# A nanobody against a Heliorestis helix-turn-helix transcriptional regulator

Target sequence: MVNIASRVRDIRINKGIKQADIAEKMGLRHATYNRLETGARRLRAEHIPLIAEALGVTMAQLFGENTVESEETNKS

Starting nanobody, numbered sequentially along the chain: QVQLQESGGGLVQPGGSLRLSCAASGRLPKIYLMSWFRQAPGKEREFVAVALADYGRKFYADSVQGRFTVSRDDAKNTVYLQMNSLKPEDTAVYYCAIGSLSTPGRLYAYWGQGTQVTVSA

The two are predicted to dock like this:
Amino acid sequence: MVNIASRVRDIRINKGIKQADIAEKMGLRHATYNRLETGARRLRAEHIPLIAEALGVTMAQLFGENTVESEETNKS
Amino acid sequence: QVQLQESGGGLVQPGGSLRLSCAASGRLPKIYLMSWFRQAPGKEREFVAVALADYGRKFYADSVQGRFTVSRDDAKNTVYLQMNSLKPEDTAVYYCAIGSLSTPGRLYAYWGQGTQVTVSA
């Protein structure tokens, strides 16, 4: 859960998207979204499709080996 | 410390089915993500499917949605991939990957060695 929230944050920052914009697209208050992104509020599996749509990413981009995060770091 | 053992790969005709398995053993962390990836020759490894610990919630790459089903058996620390309606473009080495709730910045801590799936007429 925390690792997924961190990945969401990294994608959002890399794409230059503000938290307020994601929150609006998800129908959440900004503070509620911030808590999901920081891990202060548990990110649930039901949030994942909405976050992916708001970020403009596919499930493959969300759960994949991050091309922005360096694939070499993620390989064994 | 952690071993991932994949099995179930093989040669199959287009339209056929295969079931892959991956068992995790050793000194296991709390496993949250159990995923399948694949790598065709000359291509980057790509995400196929993930099963979350969250009551078996599942997500798929668009290219396999509706044809592949991921499932997990937490008592055995095993993840499965049921592959139906296989196509030649599904030919790849399939990798199992697992992730815990811990380290930020990376979803998957351990990877298997891969099992070959070949779909050929």
């Amino acid at each position: 859960m925390v690792n997924i929230a961190s990945r969401v944050r990294d994608i959002r920052i890399n794409k230059g998207i503000k938290q307020a914009d994601i929150a609006e697209k998800m129908g959440l208050r900004h503070a509620t979204y911030n808590r999901l992104e920081t891990g202060a509020r548990r990110l649930r599996a039901e949030h994942i499709p909405l976050i992916a749509e708001a970020l403009g990413v596919t499930m493959a981009q969300l759960f994949g080996e991050n091309t922005v995060e360096s694939e070499e770091t993620n390989k064994s | 410390q952690v071993q991932l053992q994949e099995s179930g790969g093989g040669l199959v005709q287009p339209g056929g089915s295969l079931r892959l398995s991956c068992a995790a053993s050793g000194r296991l962390p709390k496993i949250y993500l159990m995923s399948w990836f694949r790598q065709a020759p000359g291509k980057e490894r790509e995400f196929v499917a993930v099963a979350l610990a969250d009551y078996g919630r599942k997500f798929y790459a668009d290219s396999v949605q509706g044809r592949f089903t991921v499932s997990r058996d937490d008592a055995k620390n095993t993840v499965y991939l049921q592959m139906n309606s296989l196509k030649p473009e599904d030919t790849a080495v399939y990798y199992c990957a697992i992730g815990s709730l811990s380290t930020p910045g990376r979803l998957y801590a351990y990877w298997g060695q891969g099992t070959q799936v070949t779909v050929s007429a």

All structures and binding outcomes here are computed predictions, and none has been measured.

## Tyr32 to Asp, Leu33 to Phe and Tyr55 to Asp

Predicted affinity improves after these substitutions, and the variant becomes the template, the design on which further changes are made. The pose shifts. Binder position 32 trades packing on target Met1 for a salt bridge to Arg42, while Phe33 rests against target Ile4 and Phe63, which leucine only grazed. Binder Asp55 makes little contact. Charge pairing and fuller hydrophobic packing may both contribute.

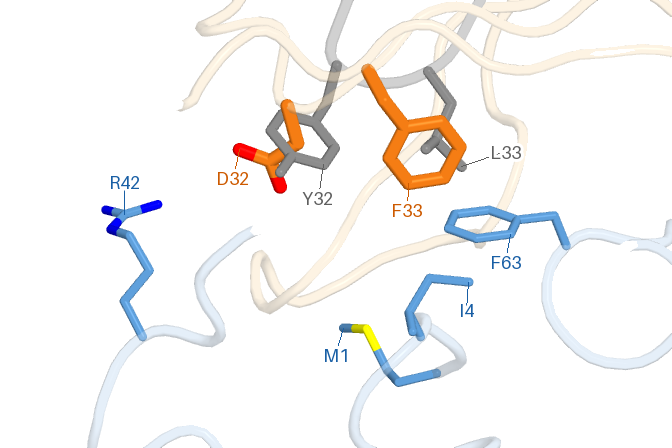
Leu33 to Phe and Tyr32 to Asp beside target Met1, Ile4, Arg42 and Phe63, with old side chains gray, new ones orange and target residues blue. Each close-up shows one of several predicted models, with close polar atoms joined by dashes; some don't hold up in repeat predictions, and the text doesn't count them.

## Leu52 to Tyr and Thr103 to Ile

Carrying this pair, the binder is predicted to bind far worse than the template. Its Leu52 had packed against target Ala45 and Phe63, a nonpolar patch that may accommodate a tyrosine hydroxyl poorly, and its Thr103 backbone had bonded to target Asn3. The variant cannot be placed reliably, so the cause is uncertain.

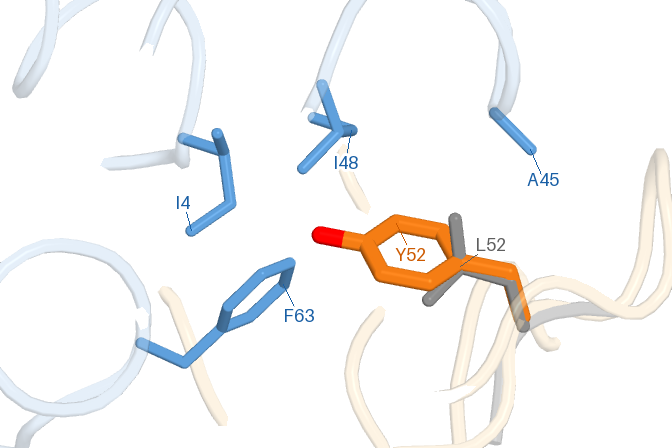
Leu52 to Tyr, laid onto the template's pose, near target Ile4, Ala45, Ile48 and Phe63.

## Ser102 to Thr and Thr103 to Gln

Upon these substitutions, the complex is expected to form far less readily. Both original residues hydrogen-bond through their backbones to target Asn3, and Ser102 also bonds to the backbone of target Leu43. Neither replacement holds a lasting contact, suggesting that this stretch of CDR3 no longer seats properly.

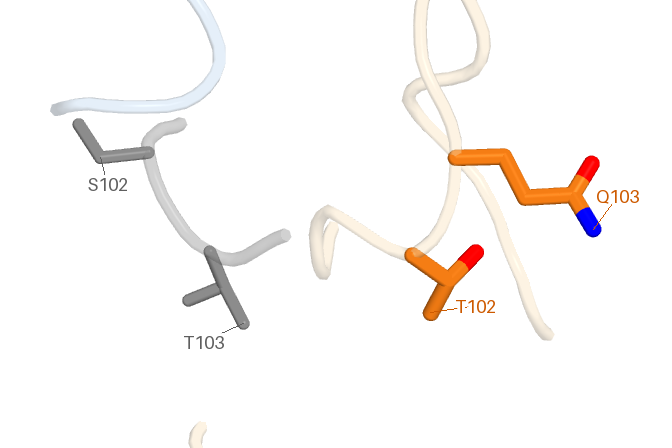
Ser102 to Thr and Thr103 to Gln, with the old binder laid onto the new pose.

## Asp32 to Glu, Phe33 to Leu and Arg106 to Ser

As a result of these changes, predicted affinity falls. Binder Glu32 preserves the salt bridge to target Arg42, and position 106 remains marginal. Binder Leu33, however, loses target Ile4 and scarcely reaches Phe63, and two CDR3 backbone bonds disappear. The smaller side chain at 33 is a plausible cause, though it is not tested alone.

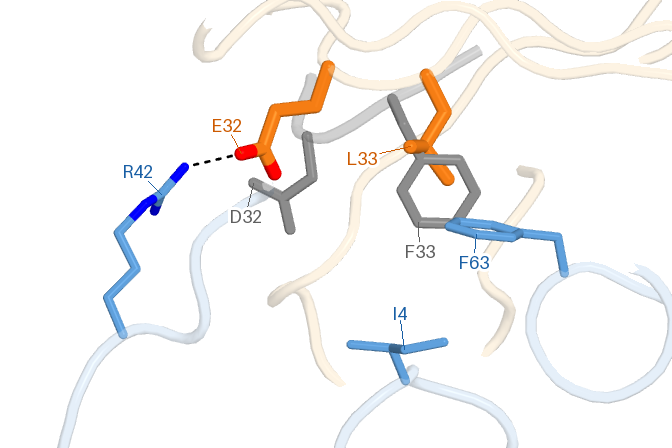
Phe33 to Leu and Asp32 to Glu beside target Ile4, Arg42 and Phe63.

## Asp54 to Glu and Arg57 to Phe

Computed affinity is reduced after this pair. The local contacts explain little: binder Glu54 still pairs with target Arg44, and Phe57, like the arginine, lies against target Ala45 and Glu46. The cost may arise elsewhere, since the salt bridge to target Arg42 and backbone bonds to Ile4 are lost.

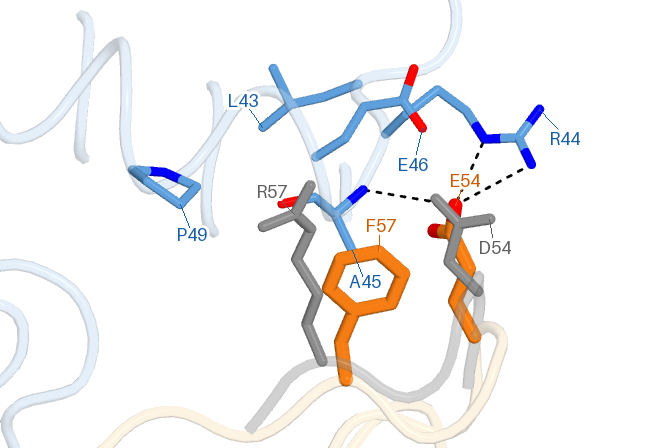
Asp54 to Glu and Arg57 to Phe beside target Arg44, Ala45 and Glu46.

## Phe33 to Leu, Asp55 to Tyr and Arg57 to Ser

With these substitutions, the binder is modelled to bind worse than the template. Its Leu33 keeps target Phe63 but again misses Ile4, its Tyr55 finds no stable partner, and its Ser57 gives up most of arginine's contact with target Ala45 and Glu46. Thinner packing, together with a lost salt bridge to target Arg42, may account for the decline.

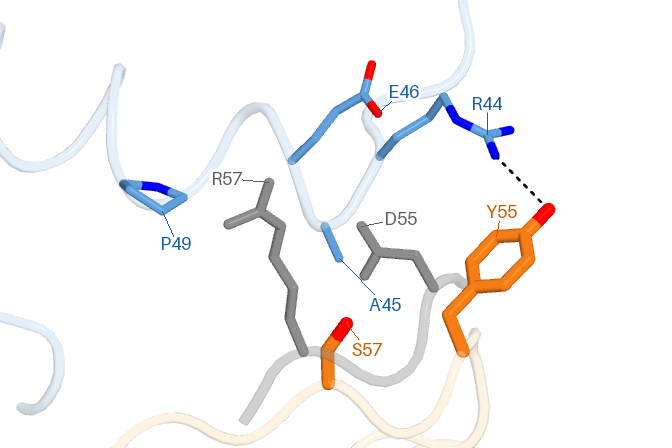
Arg57 to Ser and Asp55 to Tyr near target Arg44, Ala45, Glu46 and Pro49.

## Leu52 to Val, Arg57 to Ser and Leu101 to Ser

Upon these changes, the complex is predicted to form about as readily, and the template stays. Binder Val52 exchanges target Phe63 for Met1, and Ser57 sheds packing. Where binder Leu101 made backbone bonds to target Ile4 and Ala5, serine bonds to the backbone of target Val2, and its CDR3 neighbours gain bonds to target Asn3. Gains and losses appear to cancel.

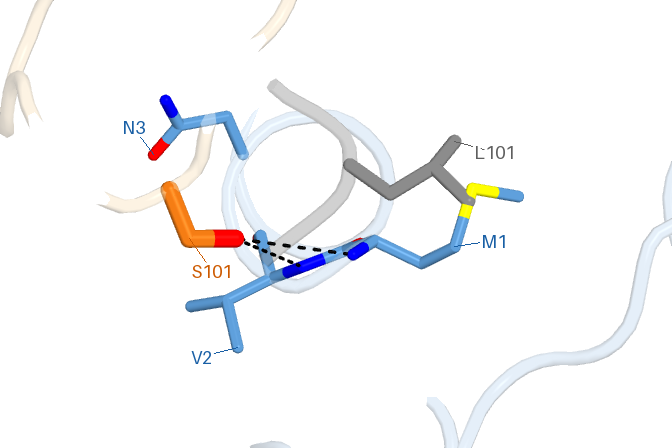
Leu101 to Ser near target Met1, Val2 and Asn3, with the old binder laid onto the new pose.

## Leu52 to Ile and Tyr108 to Phe

As a result of this pair, much predicted affinity is lost. The pose shifts, and binder position 52 moves from target Ala45 and Phe63 to Pro49. Binder Phe108 still touches target Phe63 but lacks the hydroxyl that bonded to its backbone. Both substitutions look conservative, yet altered branching or a missing hydrogen bond could unsettle the fit.

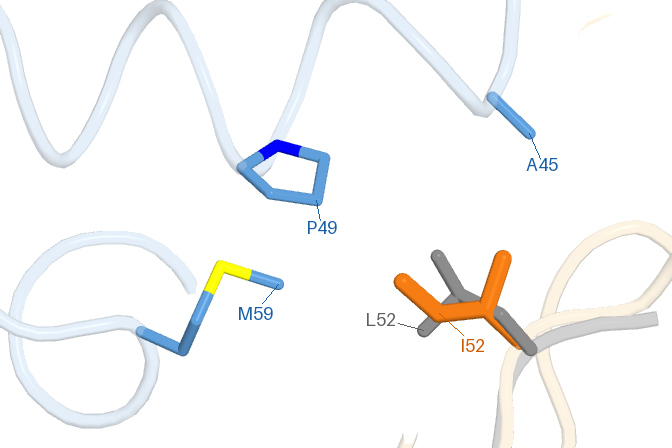
Leu52 to Ile near target Ala45, Pro49 and Met59, with the old binder laid onto the new pose.

## Asp54 to Thr, Phe59 to His and Leu101 to Asp

Predicted affinity is greatly reduced after these substitutions, and no dependable pose emerges. In the template, Asp54 pairs with target Arg44, Phe59 covers target Ile48, Pro49, Met59 and Phe63, and Leu101 leans on target Ile4. Removing a charge pair while bringing polar groups to hydrophobic surfaces is probably costly.

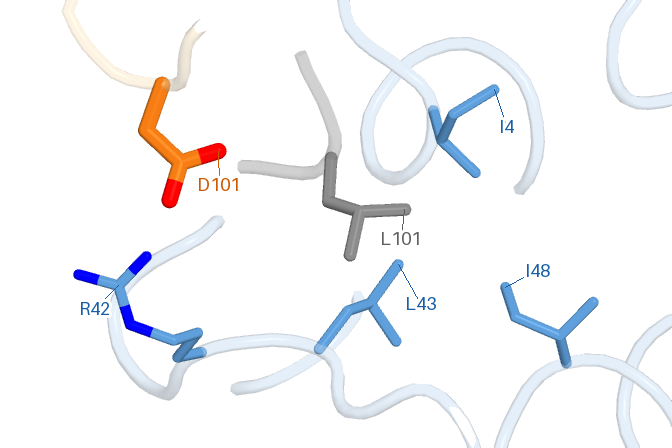
Leu101 to Asp, laid onto the template's pose, near target Ile4, Arg42, Leu43 and Ile48.

## Lys58 to Thr and Leu101 to Ser

Carrying these two, the binder is predicted to bind better and becomes the template. Its Ser101 hydrogen-bonds to the backbone of target Met1 and Val2, replacing leucine's contacts with target Ile4 and Ala5. Binder Ser100 and Arg106 gain backbone bonds to target Asn3, although the salt bridge to target Arg42 goes. A small hydroxyl side chain seems to suit the target's N-terminus. Binder position 58 has no regular contact before or after, but an indirect contribution remains possible.

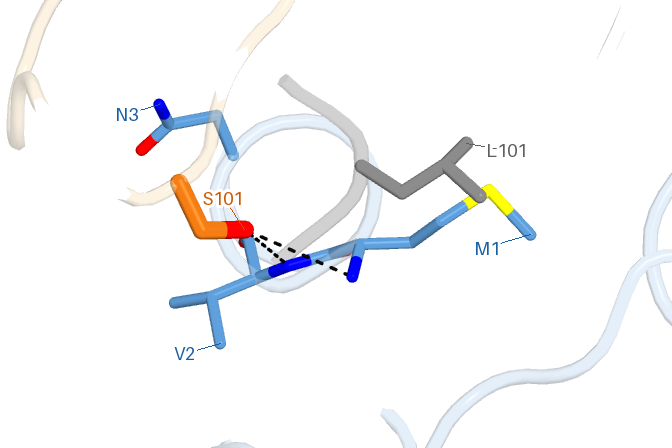
Leu101 to Ser beside target Met1, Val2 and Asn3, with the old binder laid onto the new pose.

## Asp32 to Ser, Ser101 to Gly and Tyr108 to Phe

Upon these substitutions, the modelled complex forms far less readily, and its geometry is uncertain. The template's Asp32 touches target Met1, while its Ser101 and Tyr108 bond to the target backbone at the N-terminus and at Phe63, respectively. Deleting both hydroxyls may release two anchors at once.

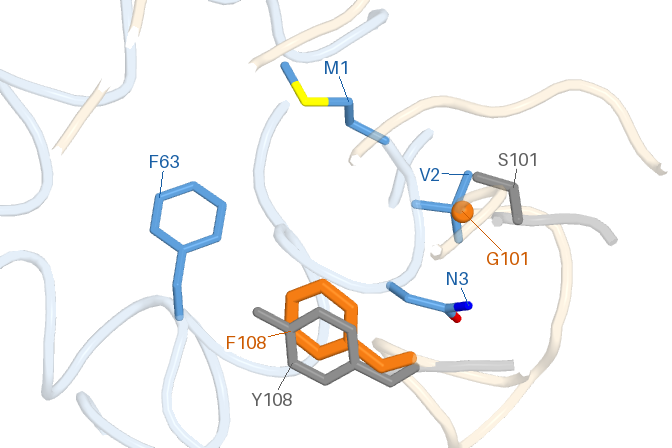
Tyr108 to Phe and Ser101 to Gly, laid onto the template's pose, near target Met1, Val2, Asn3 and Phe63.

## Leu52 to Val, Gly105 to Gln and Leu107 to Gly

These changes bring a large loss of predicted affinity, with no trustworthy pose. Glycine cannot reproduce the packing of binder Leu107 against target Asn3, Ile4 and Phe63, and glutamine may crowd the loop where Gly105 skirted target Asn3. Binder Val52 appeared earlier in a neutral variant, so suspicion leans toward the CDR3 substitutions.

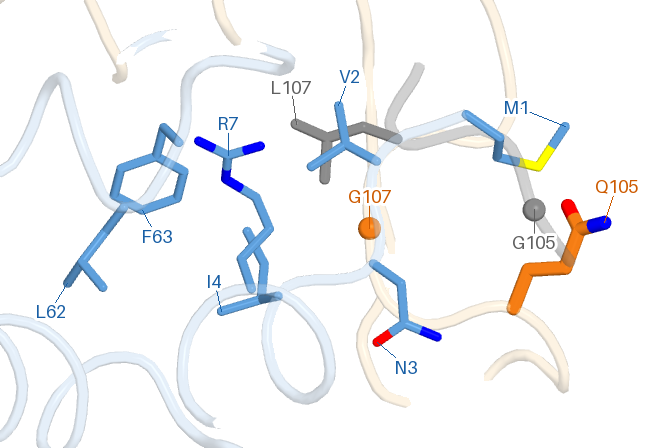
Leu107 to Gly and Gly105 to Gln near target Asn3, Ile4, Arg7 and Phe63.

## Val50 to Phe, Arg106 to Thr and Leu107 to Val

Computed affinity drops sharply after these substitutions. The binder docks differently: its Phe50 spreads over a patch where valine met only target Phe63, its Thr106 lacks the bond to target Asn3, and position 107 leaves target Asn3, Ile4 and Phe63 for Pro49 and Glu53. Added bulk at 50, reduced reach at 107, or both may disfavor the original arrangement.

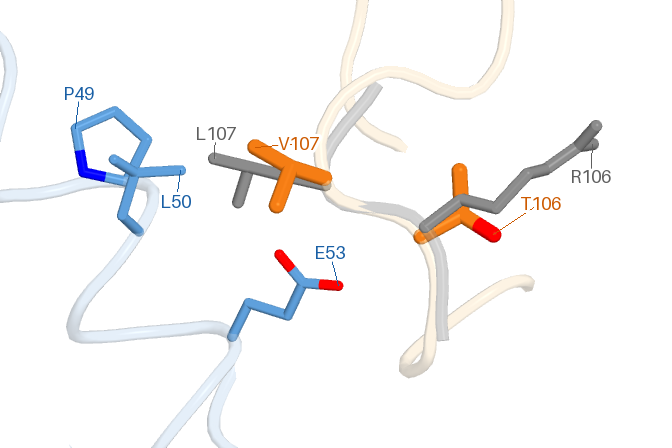
Leu107 to Val and Arg106 to Thr near target Pro49, Leu50 and Glu53, with the old binder laid onto the new pose.

## Pro29 to Asp and Arg57 to Ser

With this pair, the binder is expected to bind much like the template, which is retained. Binder position 29 has no consistent contact in either form. Ser57 again surrenders packing on target Ala45 and Glu46, but binder Phe59 picks up Ala45, and binder Asp54 switches from target Arg44 to Arg42. The arginine at 57 appears dispensable here.

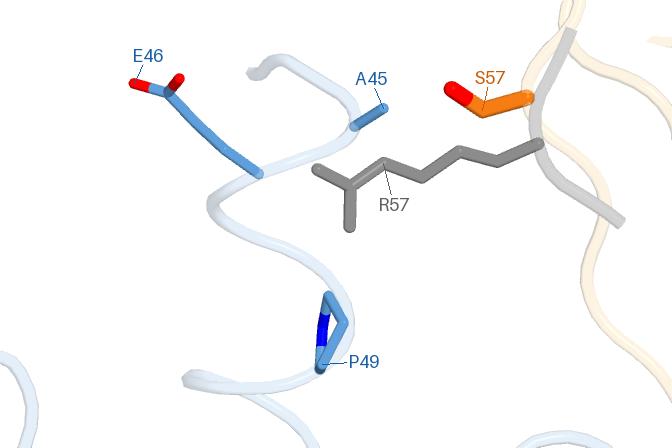
Arg57 to Ser beside target Ala45, Glu46 and Pro49.

## Leu52 to Phe, Gly99 to Ser and Thr103 to Val

Upon these substitutions, the complex is predicted to form more readily, and the variant becomes the template. Binder Phe52 keeps leucine's contacts with target Ala45 and Phe63 and adds Met1 and Ile48. Binder Val103 preserves the backbone bond to target Asn3, which Ser99 only brushes. A nonpolar ring filling the hydrophobic patch plausibly outweighs the contacts that binder Asp54 loses with target Arg44 and Ala45, although no variant isolates it.

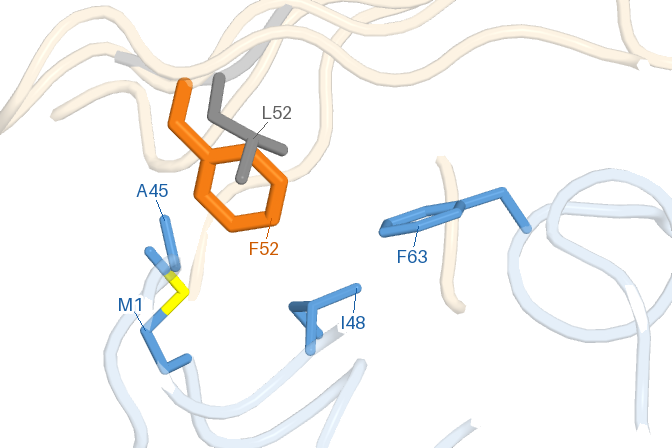
Leu52 to Phe among target Met1, Ala45, Ile48 and Phe63.

## Phe52 to Asn, Arg57 to Leu and Ser99 to Thr

As a result of these changes, predicted affinity falls steeply. In a different pose, binder Asn52 touches only target Ile4, Leu57 lies on target Arg44 and Ala45, and Thr99 makes little contact. A small polar amide probably cannot replace the ring's broad hydrophobic packing.

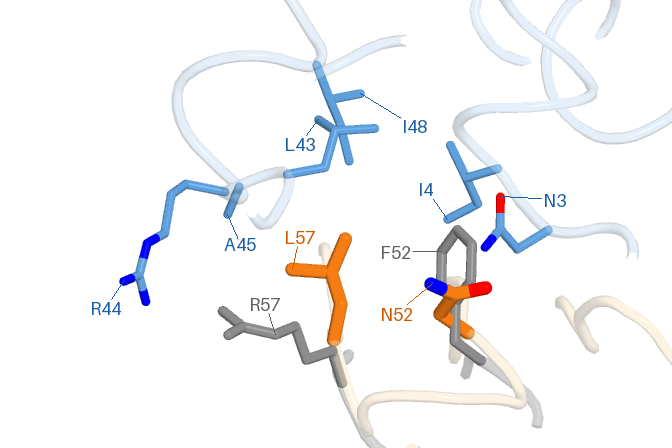
Arg57 to Leu and Phe52 to Asn near target Ile4, Arg44, Ala45 and Ile48, with the old binder laid onto the new pose.

## Asp32 to Leu, Phe59 to Arg and Ser100 to Phe

Expected affinity is much reduced after these substitutions, and the binder's placement is unresolved. Leucine cannot keep the salt bridge from binder Asp32 to target Arg42. Arginine brings charge to the hydrophobic surface that binder Phe59 covered, and a ring at 100 may disturb the backbone bond to target Asn3. Any of these could contribute.

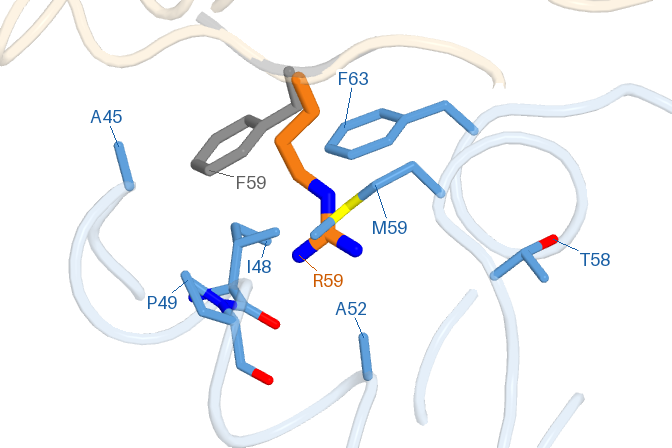
Phe59 to Arg, laid onto the template's pose, near target Ile48, Pro49, Met59 and Phe63.

## The resulting design and the target's preferences

The best design carries Tyr32 to Asp, Leu33 to Phe, Leu52 to Phe, Tyr55 to Asp, Lys58 to Thr, Gly99 to Ser, Leu101 to Ser and Thr103 to Val. It is predicted to bind far better than the starting nanobody, with a confidently modelled interface.

Its sequence: QVQLQESGGGLVQPGGSLRLSCAASGRLPKIDFMSWFRQAPGKEREFVAVAFADDGRTFYADSVQGRFTVSRDDAKNTVYLQMNSLKPEDTAVYYCAISSSSVPGRLYAYWGQGTQVTVSA

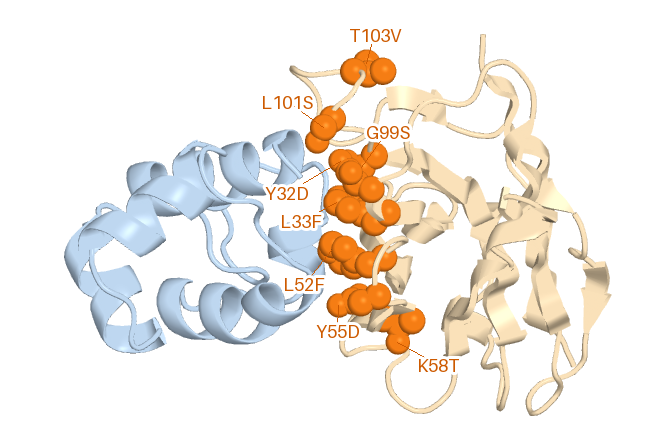
The whole final complex, with the target pale blue, the binder pale orange and side chains that differ from the start as orange spheres.

The predictions favor a hydrophobic cluster around target Phe63 and the neighbouring Ile4, Ala45, Ile48 and Met59. The binder supplies it with phenylalanines at 33, 47, 52 and 59, a compact Val50 and Leu107. They also favor a CDR3 whose backbone hydrogen-bonds to target Asn3, with hydroxyls at binder Ser101 and Tyr108 to engage the target backbone. Complementary charges complete the site: binder Asp32 and Asp54 pair with target Arg42, and framework Arg45 with target Glu65, against which binder Phe37 and Trp111 also rest.

Because substitutions always came in groups, the cautions are inferences. The predictions disfavor polar or charged side chains at binder positions 52 and 59, added bulk at 50, 100 or 102, smaller residues at 33 and 107, and removal of the Tyr108 hydroxyl. They leave more freedom at binder positions 29 and 57.